Interviewer: The target is a tetratricopeptide repeat protein from Clostridiaceae, with this sequence: MSIKKSIDDLGKLFGKTVLENDKNIDAEKIGSTDLFKIILNKLFHEGNYDKAEDLIFEELEKNDSPEVYEIAMEFYNALLQKSDEELNESNFSREEIYQGLDDIKKFETN

The starting minibinder is: SRELQLEVRELLGQAKYAIRQLKKNNPSAAPLSARYREVIDEYREAAERGEDLEEQRRLAEELVRDVQAAN

Backbone model:
């Protein structure tokens, strides 16, 4: 019932998400892309950007779609807003963001 | 030069991709990720200062080679 707000938040994965409490979602009916978004959101908010990036590229290689590409762009744009100190604490660097943006260009046209 | 900058960035992209593939089967690939991070940070500093990037190209080539050999 109140899950509608959580579903609406999936379109803006990294700007803000207060993970709603348990949704009335049957796990067997969740698409692989929905699971990808959930795991990615968790990794991002834990500051595990290296693993989040790995997950993004794994999904791009498996499911090269405009939706996954847009999520990848949102991920790097969110990291661009982080300070150098915050990135370094998470074992990531600003140059890795630019490298990642270059690396996903081949997926722009599926 | 700008051409050398692009070449080093391309090599580092290849290295990152290869390290990512290696990690799928070898969770202990962390030292290669650290090598990548060192080279890309040094590349950025040298590029910002307009310094010669030949050493960074050589390090990136070596990294690609080592990662591919480990895969």
């Amino acid at each position: 019932m109140s899950i509608k707000k959580s579903i609406d938040d999936l379109g803006k994965l990294f700007g803000k998400t207060v993970l709603e409490n348990d949704k009335n979602i049957d796990a067997e009916k969740i698409g692989s892309t929905d699971l990808f978004k959930i795991i990615l959101n968790k990794l991002f908010h834990e500051g595990n950007y290296d693993k989040a990036e790995d997950l993004i590229f794994e999904e791009l290689e498996k499911n090269d779609s405009p939706e996954v590409y847009e999520i990848a762009m949102e991920f790097y744009n969110a990291l661009l807003q982080k300070s150098d100190e915050e990135l370094n604490e998470s074992n990531f660097s600003r140059e890795e963001i630019y490298q990642g943006l270059d690396d996903i260009k081949k997926f722009e046209t599926n | 030069s700008r051409e050398l900058q692009l070449e080093v960035r391309e090599l580092l992209g290849q290295a990152k991709y290869a390290i990512r593939q290696l990690k799928k089967n070898n969770p202990s690939a962390a030292p290669l990720s650290a090598r990548y991070r060192e080279v890309i940070d040094e590349y950025r500093e040298a590029a910002e200062r307009g310094e010669d990037l030949e050493e960074q190209r050589r390090l990136a080539e070596e990294l690609v080679r080592d990662v591919q050999a480990a895969n």

Designer: All structures and binding effects here are computed predictions rather than measurements.

Interviewer: With the starting design as the reference, predict the outcome of Y36T+R37Q on complex formation.

Designer: Complex formation is predicted to be disfavoured. In the reference, both helix 2 residues engage target E96, Y36 by packing and R37 through a salt bridge, and R37 also hydrogen bonds to the backbone of target N91. The variant cannot be placed reliably. Lost bulk or lost charge could be responsible, but this design cannot separate them.

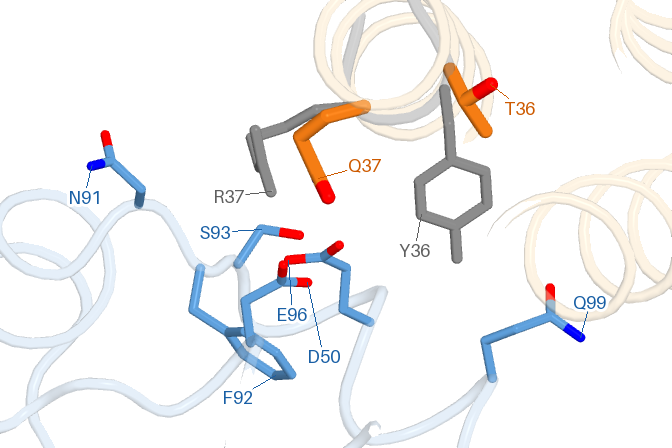
Y36T+R37Q on the reference pose near target N91 and E96, with old side chains gray, new ones orange and target residues blue. The close-ups each come from a single predicted structure, whose polar contacts are dashed; the description keeps to bonds found in a majority of the models.

Interviewer: Assess whether G13H damages binding.

Designer: It doesn't; predicted binding is stable. G13, in helix 1, only grazes target Q99 and D103. The histidine rests against target E96, with the binder in a different orientation that brings no clear advantage. The reference stays.

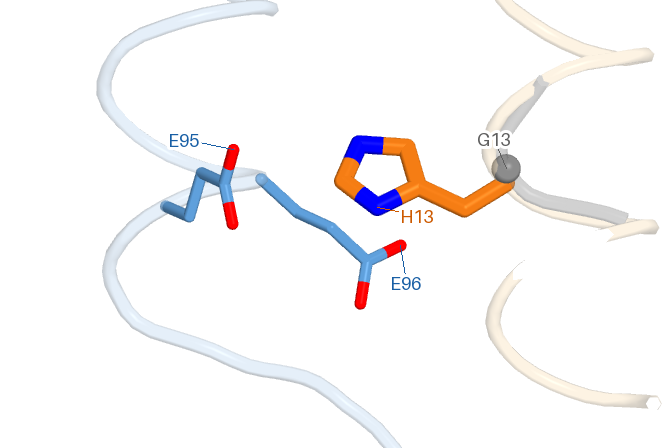
G13H near target E95 and E96, with the old binder laid onto the new pose.

Interviewer: Sort K23E into one of three bins: stronger binder, weaker binder, or no change.

Designer: Weaker binder, by prediction. K23 reaches from the binder's loop to form salt bridges with target D50 and D54. Glutamate would probably repel those acids, and no dependable binding arrangement emerges.

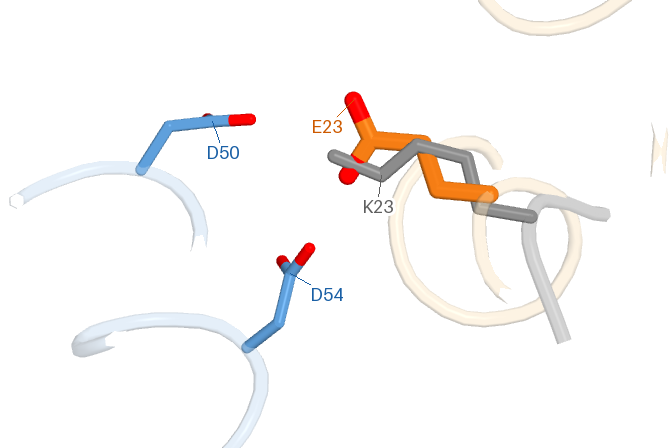
K23E on the reference pose, beside target D50 and D54.

Interviewer: Might the R9S variant be expected to bind more poorly?

Designer: No; it is expected to bind better, and it becomes the reference. R9, in helix 1, has a backbone hydrogen bond to target Q99 and a salt bridge with target D102. Serine gives up the bridge, keeps the backbone bond and adds a side-chain hydrogen bond to Q99.

The binder also shifts. Its Y17 and R20 pick up target E61, and its R37 packs against target E96. Meanwhile binder K16, R20 and Q21 lose their polar links to target E96, D54 and E61 respectively. The shorter side chain may let the helix settle more comfortably.

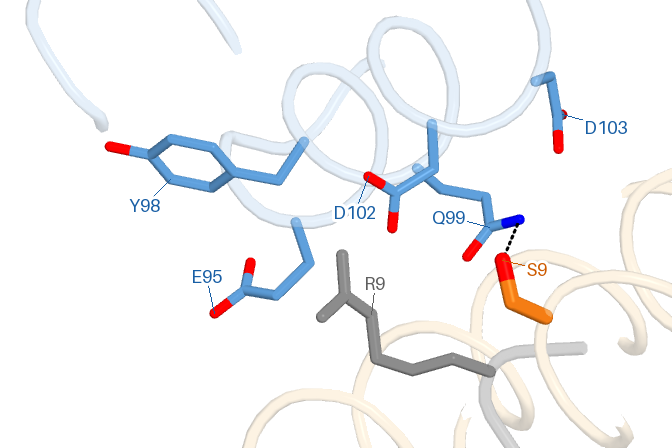
R9S with target Q99, D102 and D103.

Interviewer: Say whether R20L raises binding.

Designer: It doesn't; it lowers predicted binding sharply. R20, in helix 1, lies against target D54 and F57 and pairs with target E61. Leucine touches target D54 and E58 but loses F57 and the salt bridge. A hydrocarbon side chain seems poorly suited to this acidic patch, even though binder K16 gains contacts there.

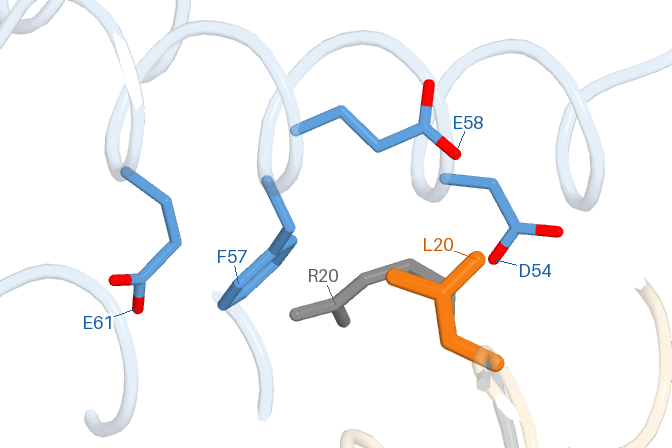
R20L with target D54, F57, E58 and E61.

Interviewer: Explain whether D41S gains or loses affinity compared with the reference.

Designer: It gains predicted affinity and is carried forward with R9S. D41, in helix 2, hydrogen bonds to target S93 but presses its negative charge against target E95. Serine loses that bond and only brushes E95, and binder E45 no longer sits close to that acid either. Relief from repulsion probably outweighs the losses, which include the salt bridge from binder R37 to target E96.

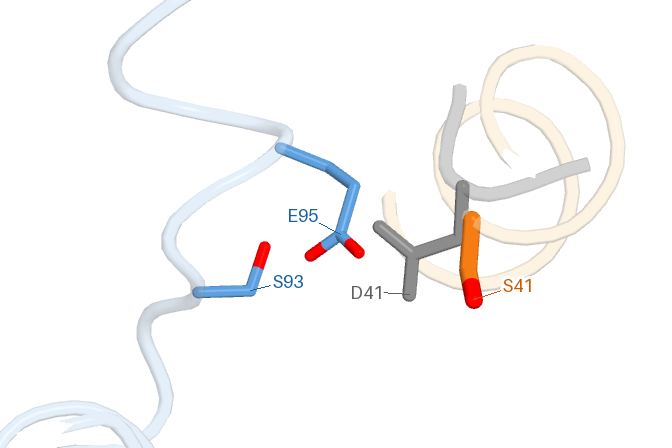
D41S beside target S93 and E95.

Interviewer: Predict what K24Y+S33V does to complex formation.

Designer: Complex formation is predicted to be favoured, so both replacements join the reference. K24, in the loop, has a salt bridge with target E58, whereas tyrosine finds no lasting partner. Position 33, in helix 2, makes no stable contact before or after.

Elsewhere, binder S9 gains a hydrogen bond to target D102, and binder R37 a salt bridge with target D50. Binder R20 switches its bridge from target E61 to D54, and binder K23 loses its bridges. The benefit looks indirect, and neither replacement can be credited alone.

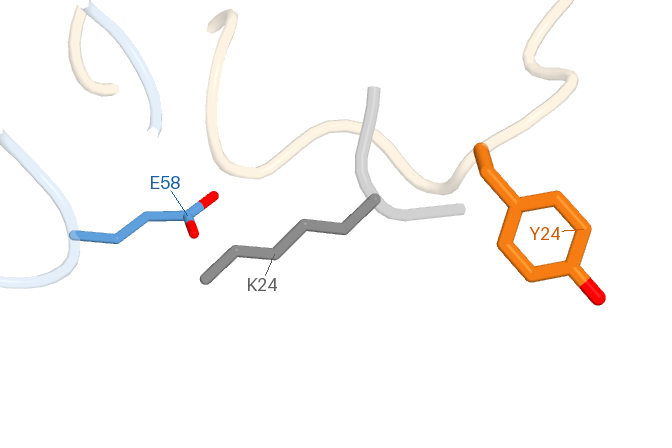
K24Y beside target E58.

Interviewer: Assess whether R20V damages binding.

Designer: It does; modelled binding suffers. Valine still touches target D54, but lacks arginine's salt bridge to it and the packing against target F57. The binder shifts, bringing its K16 and K23 onto this patch while its R37 and R44 lose contacts. As with leucine, a short, uncharged side chain appears to be a poor substitute.

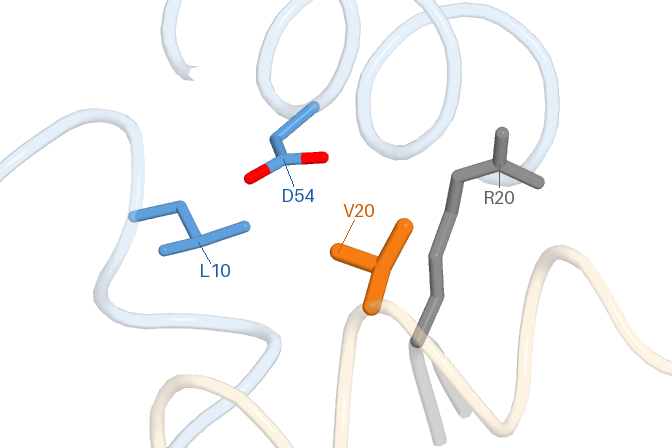
R20V near target L10 and D54, with the old binder laid onto the new pose.

Interviewer: Where does L12D+R20V belong: stronger binder, weaker binder, or no change?

Designer: A much weaker binder is predicted, with no trustworthy pose. In the reference, L12 in helix 1 leans on target Q99, while binder R20 holds target D54 and F57. R20V alone costs less, so L12D appears to add harm, plausibly by bringing another negative charge to an acidic surface.

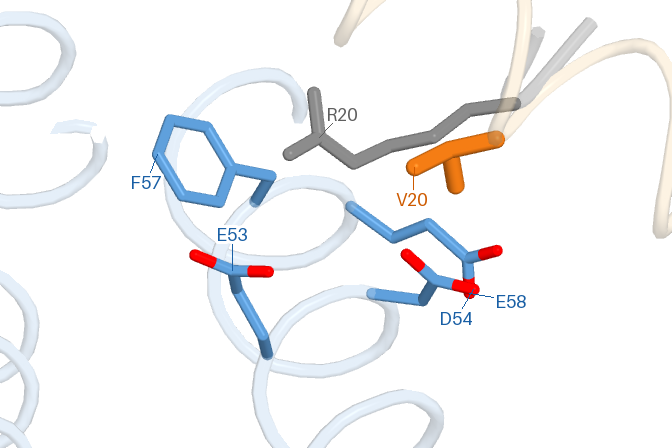
R20V on the reference pose, with target E53, D54, F57 and E58.

Interviewer: Might Y36K be expected to bind more poorly?

Designer: Yes, far poorer binding is expected. Binder Y36 now only skims target E96, Q99 and D103. Lysine makes no persistent contact, and the binder sits differently. Such light contacts don't explain so large a loss, though the ring may help support the binding face.

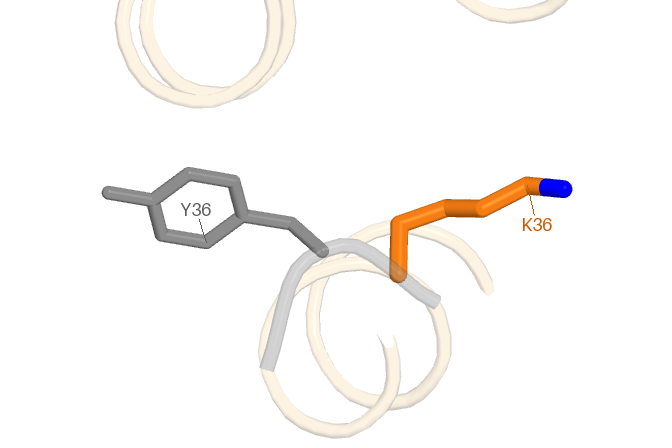
Y36K, with the old binder laid onto the new pose.

Interviewer: Does R44N raise binding?

Designer: It doesn't; computed binding falls steeply. R44, in helix 2, lies along target E95 and Y98, hydrogen bonds to the Y98 backbone and forms a salt bridge with target D102. Asparagine is neutral and probably too short to span that site, and the variant has no reliable placement.

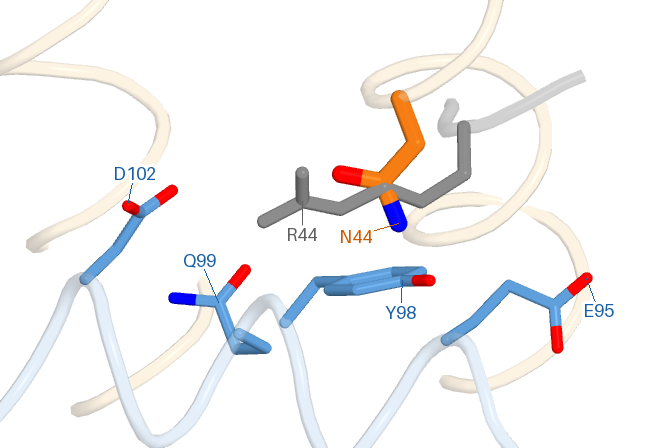
R44N with target E95, Y98, Q99 and D102.

Interviewer: Does L12F gain or lose affinity against the reference?

Designer: It loses predicted affinity. Both side chains pack against target Q99, while binder R20 moves its salt bridge from target D54 to E61. The larger ring may nudge helix 1, but the contacts don't settle the cause.

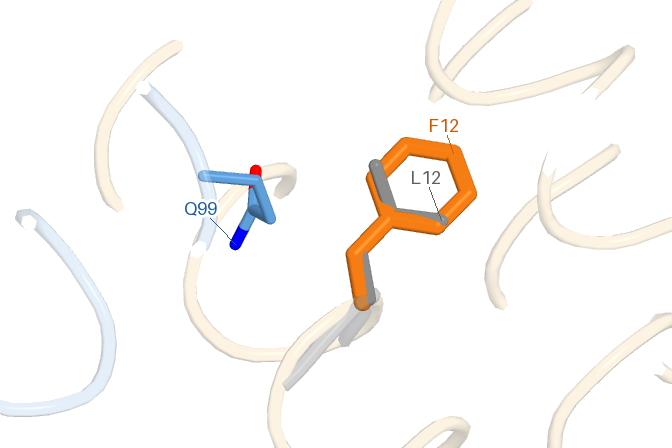
L12F beside target Q99.

Interviewer: Predict the outcome of Y43F on complex formation.

Designer: It is predicted to leave complex formation about the same. Either ring at this helix 2 position makes only glancing contact with target Q99, so the hydroxyl seems dispensable. Binder R44 loses its hydrogen bond to the backbone of target Y98 without evident cost. The reference keeps tyrosine.

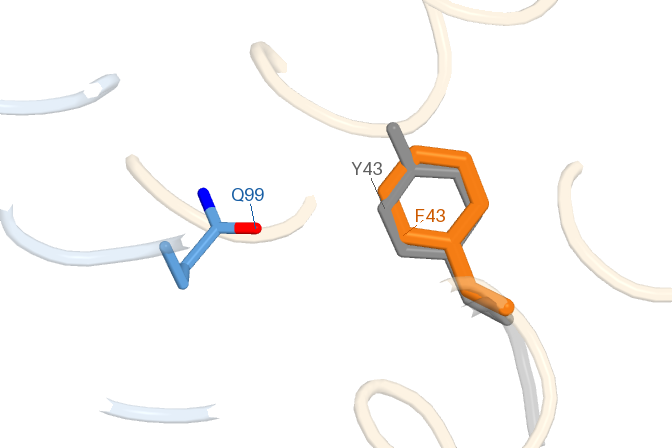
Y43F beside target Q99.

Interviewer: Assess whether G13R damages binding.

Designer: It does; predicted binding suffers badly. Where glycine hardly meets the target, arginine forms salt bridges with target E53 and D103 and rests on target F57. Binder K16 and R20 gain contacts too. However, binder S9 loses its backbone hydrogen bond to target Q99 and its bond to target D102, and binder Y17 leaves target E61. Histidine is tolerated in the starting design, so size alone may not explain this. Arginine's new pairings perhaps draw helix 1 away from more useful ones.

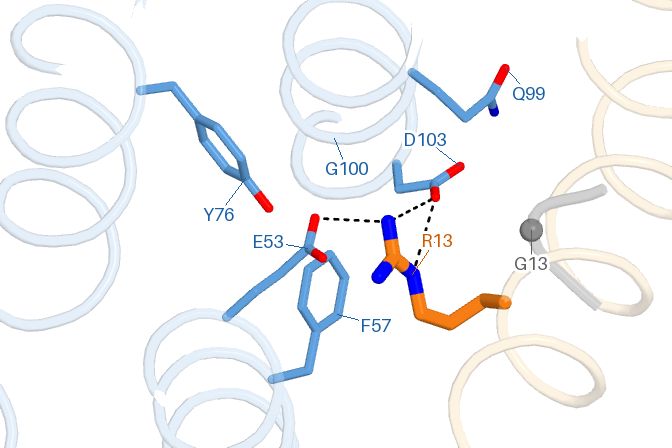
G13R with target E53, F57, Q99 and D103.

Interviewer: Sort S9N+R44L: stronger binder, weaker binder, or no change.

Designer: Much weaker, according to the prediction. In the reference, S9 hydrogen bonds to target Q99 and D102, and binder R44 engages target E95, Y98 and D102. The variant finds no convincing pose. Leucine cannot supply arginine's polar contacts, and asparagine may fit less well than serine, but their shares of the loss are unknown.

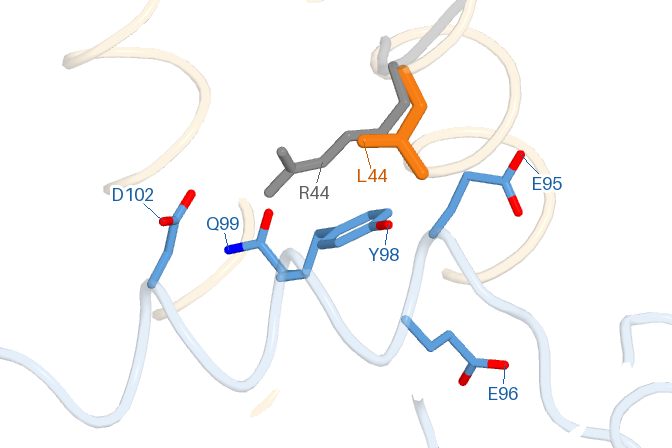
R44L on the reference pose, with target E95, Y98 and D102.

Interviewer: Might R20E be expected to bind more poorly?

Designer: Yes, much poorer binding is expected. Arginine's packing against target D54 and F57 and its salt bridge with D54 give way to an uncertain pose. Glutamate would face target E53, D54 and E61, so repulsion probably compounds the loss of arginine.

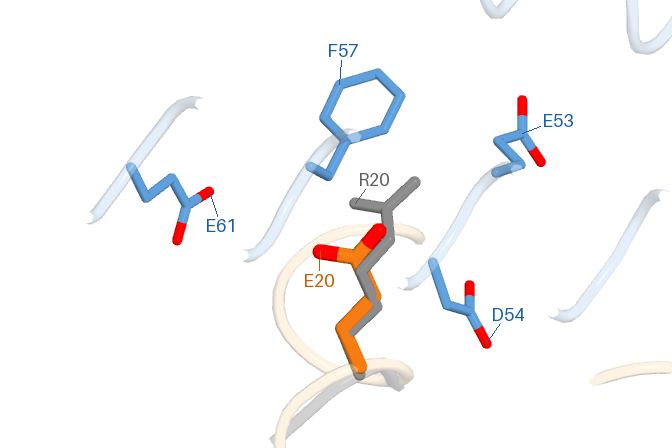
R20E on the reference pose, with target E53, D54, F57 and E61.

Interviewer: Say whether R44K raises binding.

Designer: It doesn't; it greatly lowers predicted binding. Lysine keeps the positive charge, yet the binder can no longer be placed with confidence. Together with R44N, this suggests that the site around target E95, Y98 and D102 needs arginine's reach and its flat guanidinium group, which donates hydrogen bonds in several directions.

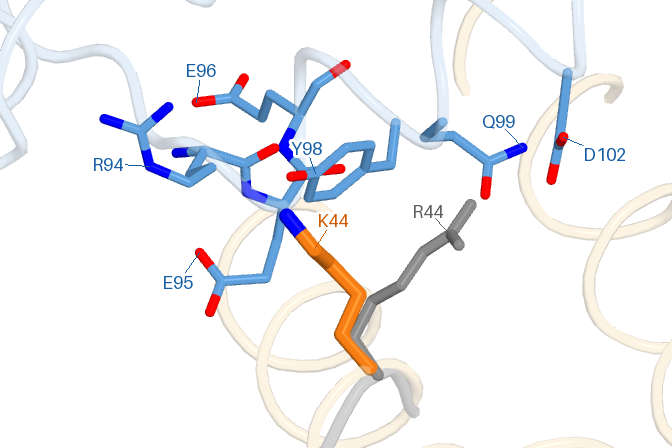
R44K on the reference pose, with target E95, Y98 and D102.

Interviewer: Which design ranks best overall?

Designer: R9S+K24Y+S33V+D41S, which is predicted to bind far better than the start and has a confidently modelled interface. Its sequence is: SRELQLEVSELLGQAKYAIRQLKYNNPSAAPLVARYREVISEYREAAERGEDLEEQRRLAEELVRDVQAAN

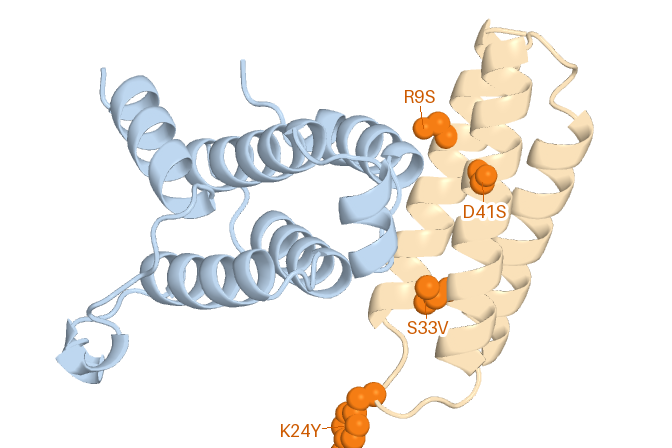
The whole final complex, with the target pale blue, the binder pale orange and the side chains that differ from the start as orange spheres.

Interviewer: What does this target want from a binder?

Designer: The predictions favour well-placed arginines against its acidic surface: binder R20 at target D54 and F57, and binder R44 at target E95, Y98 and D102. They also favour a small hydrogen-bonding serine at binder position 9 and leucine at 12, both meeting target Q99, and neutral serine at binder position 41 beside target E95. Binder Y36 is worth keeping despite its light contact, and binder Y24 and V33 are supported only as a pair.

The modelled interface also uses binder K16 at target E53, binder Y17 at target E61, binder R37 at target D50, N91 and E96, and binder I40 at target E95 and Q99, though none of these is replaced alone.

The predictions argue against acids at binder positions 20, 23, 41 and probably 12, aliphatic substitutes at 20 and phenylalanine at 12. Positive charge is not sufficient either: arginine at 13 and lysine at 36 or 44 all carry large predicted penalties.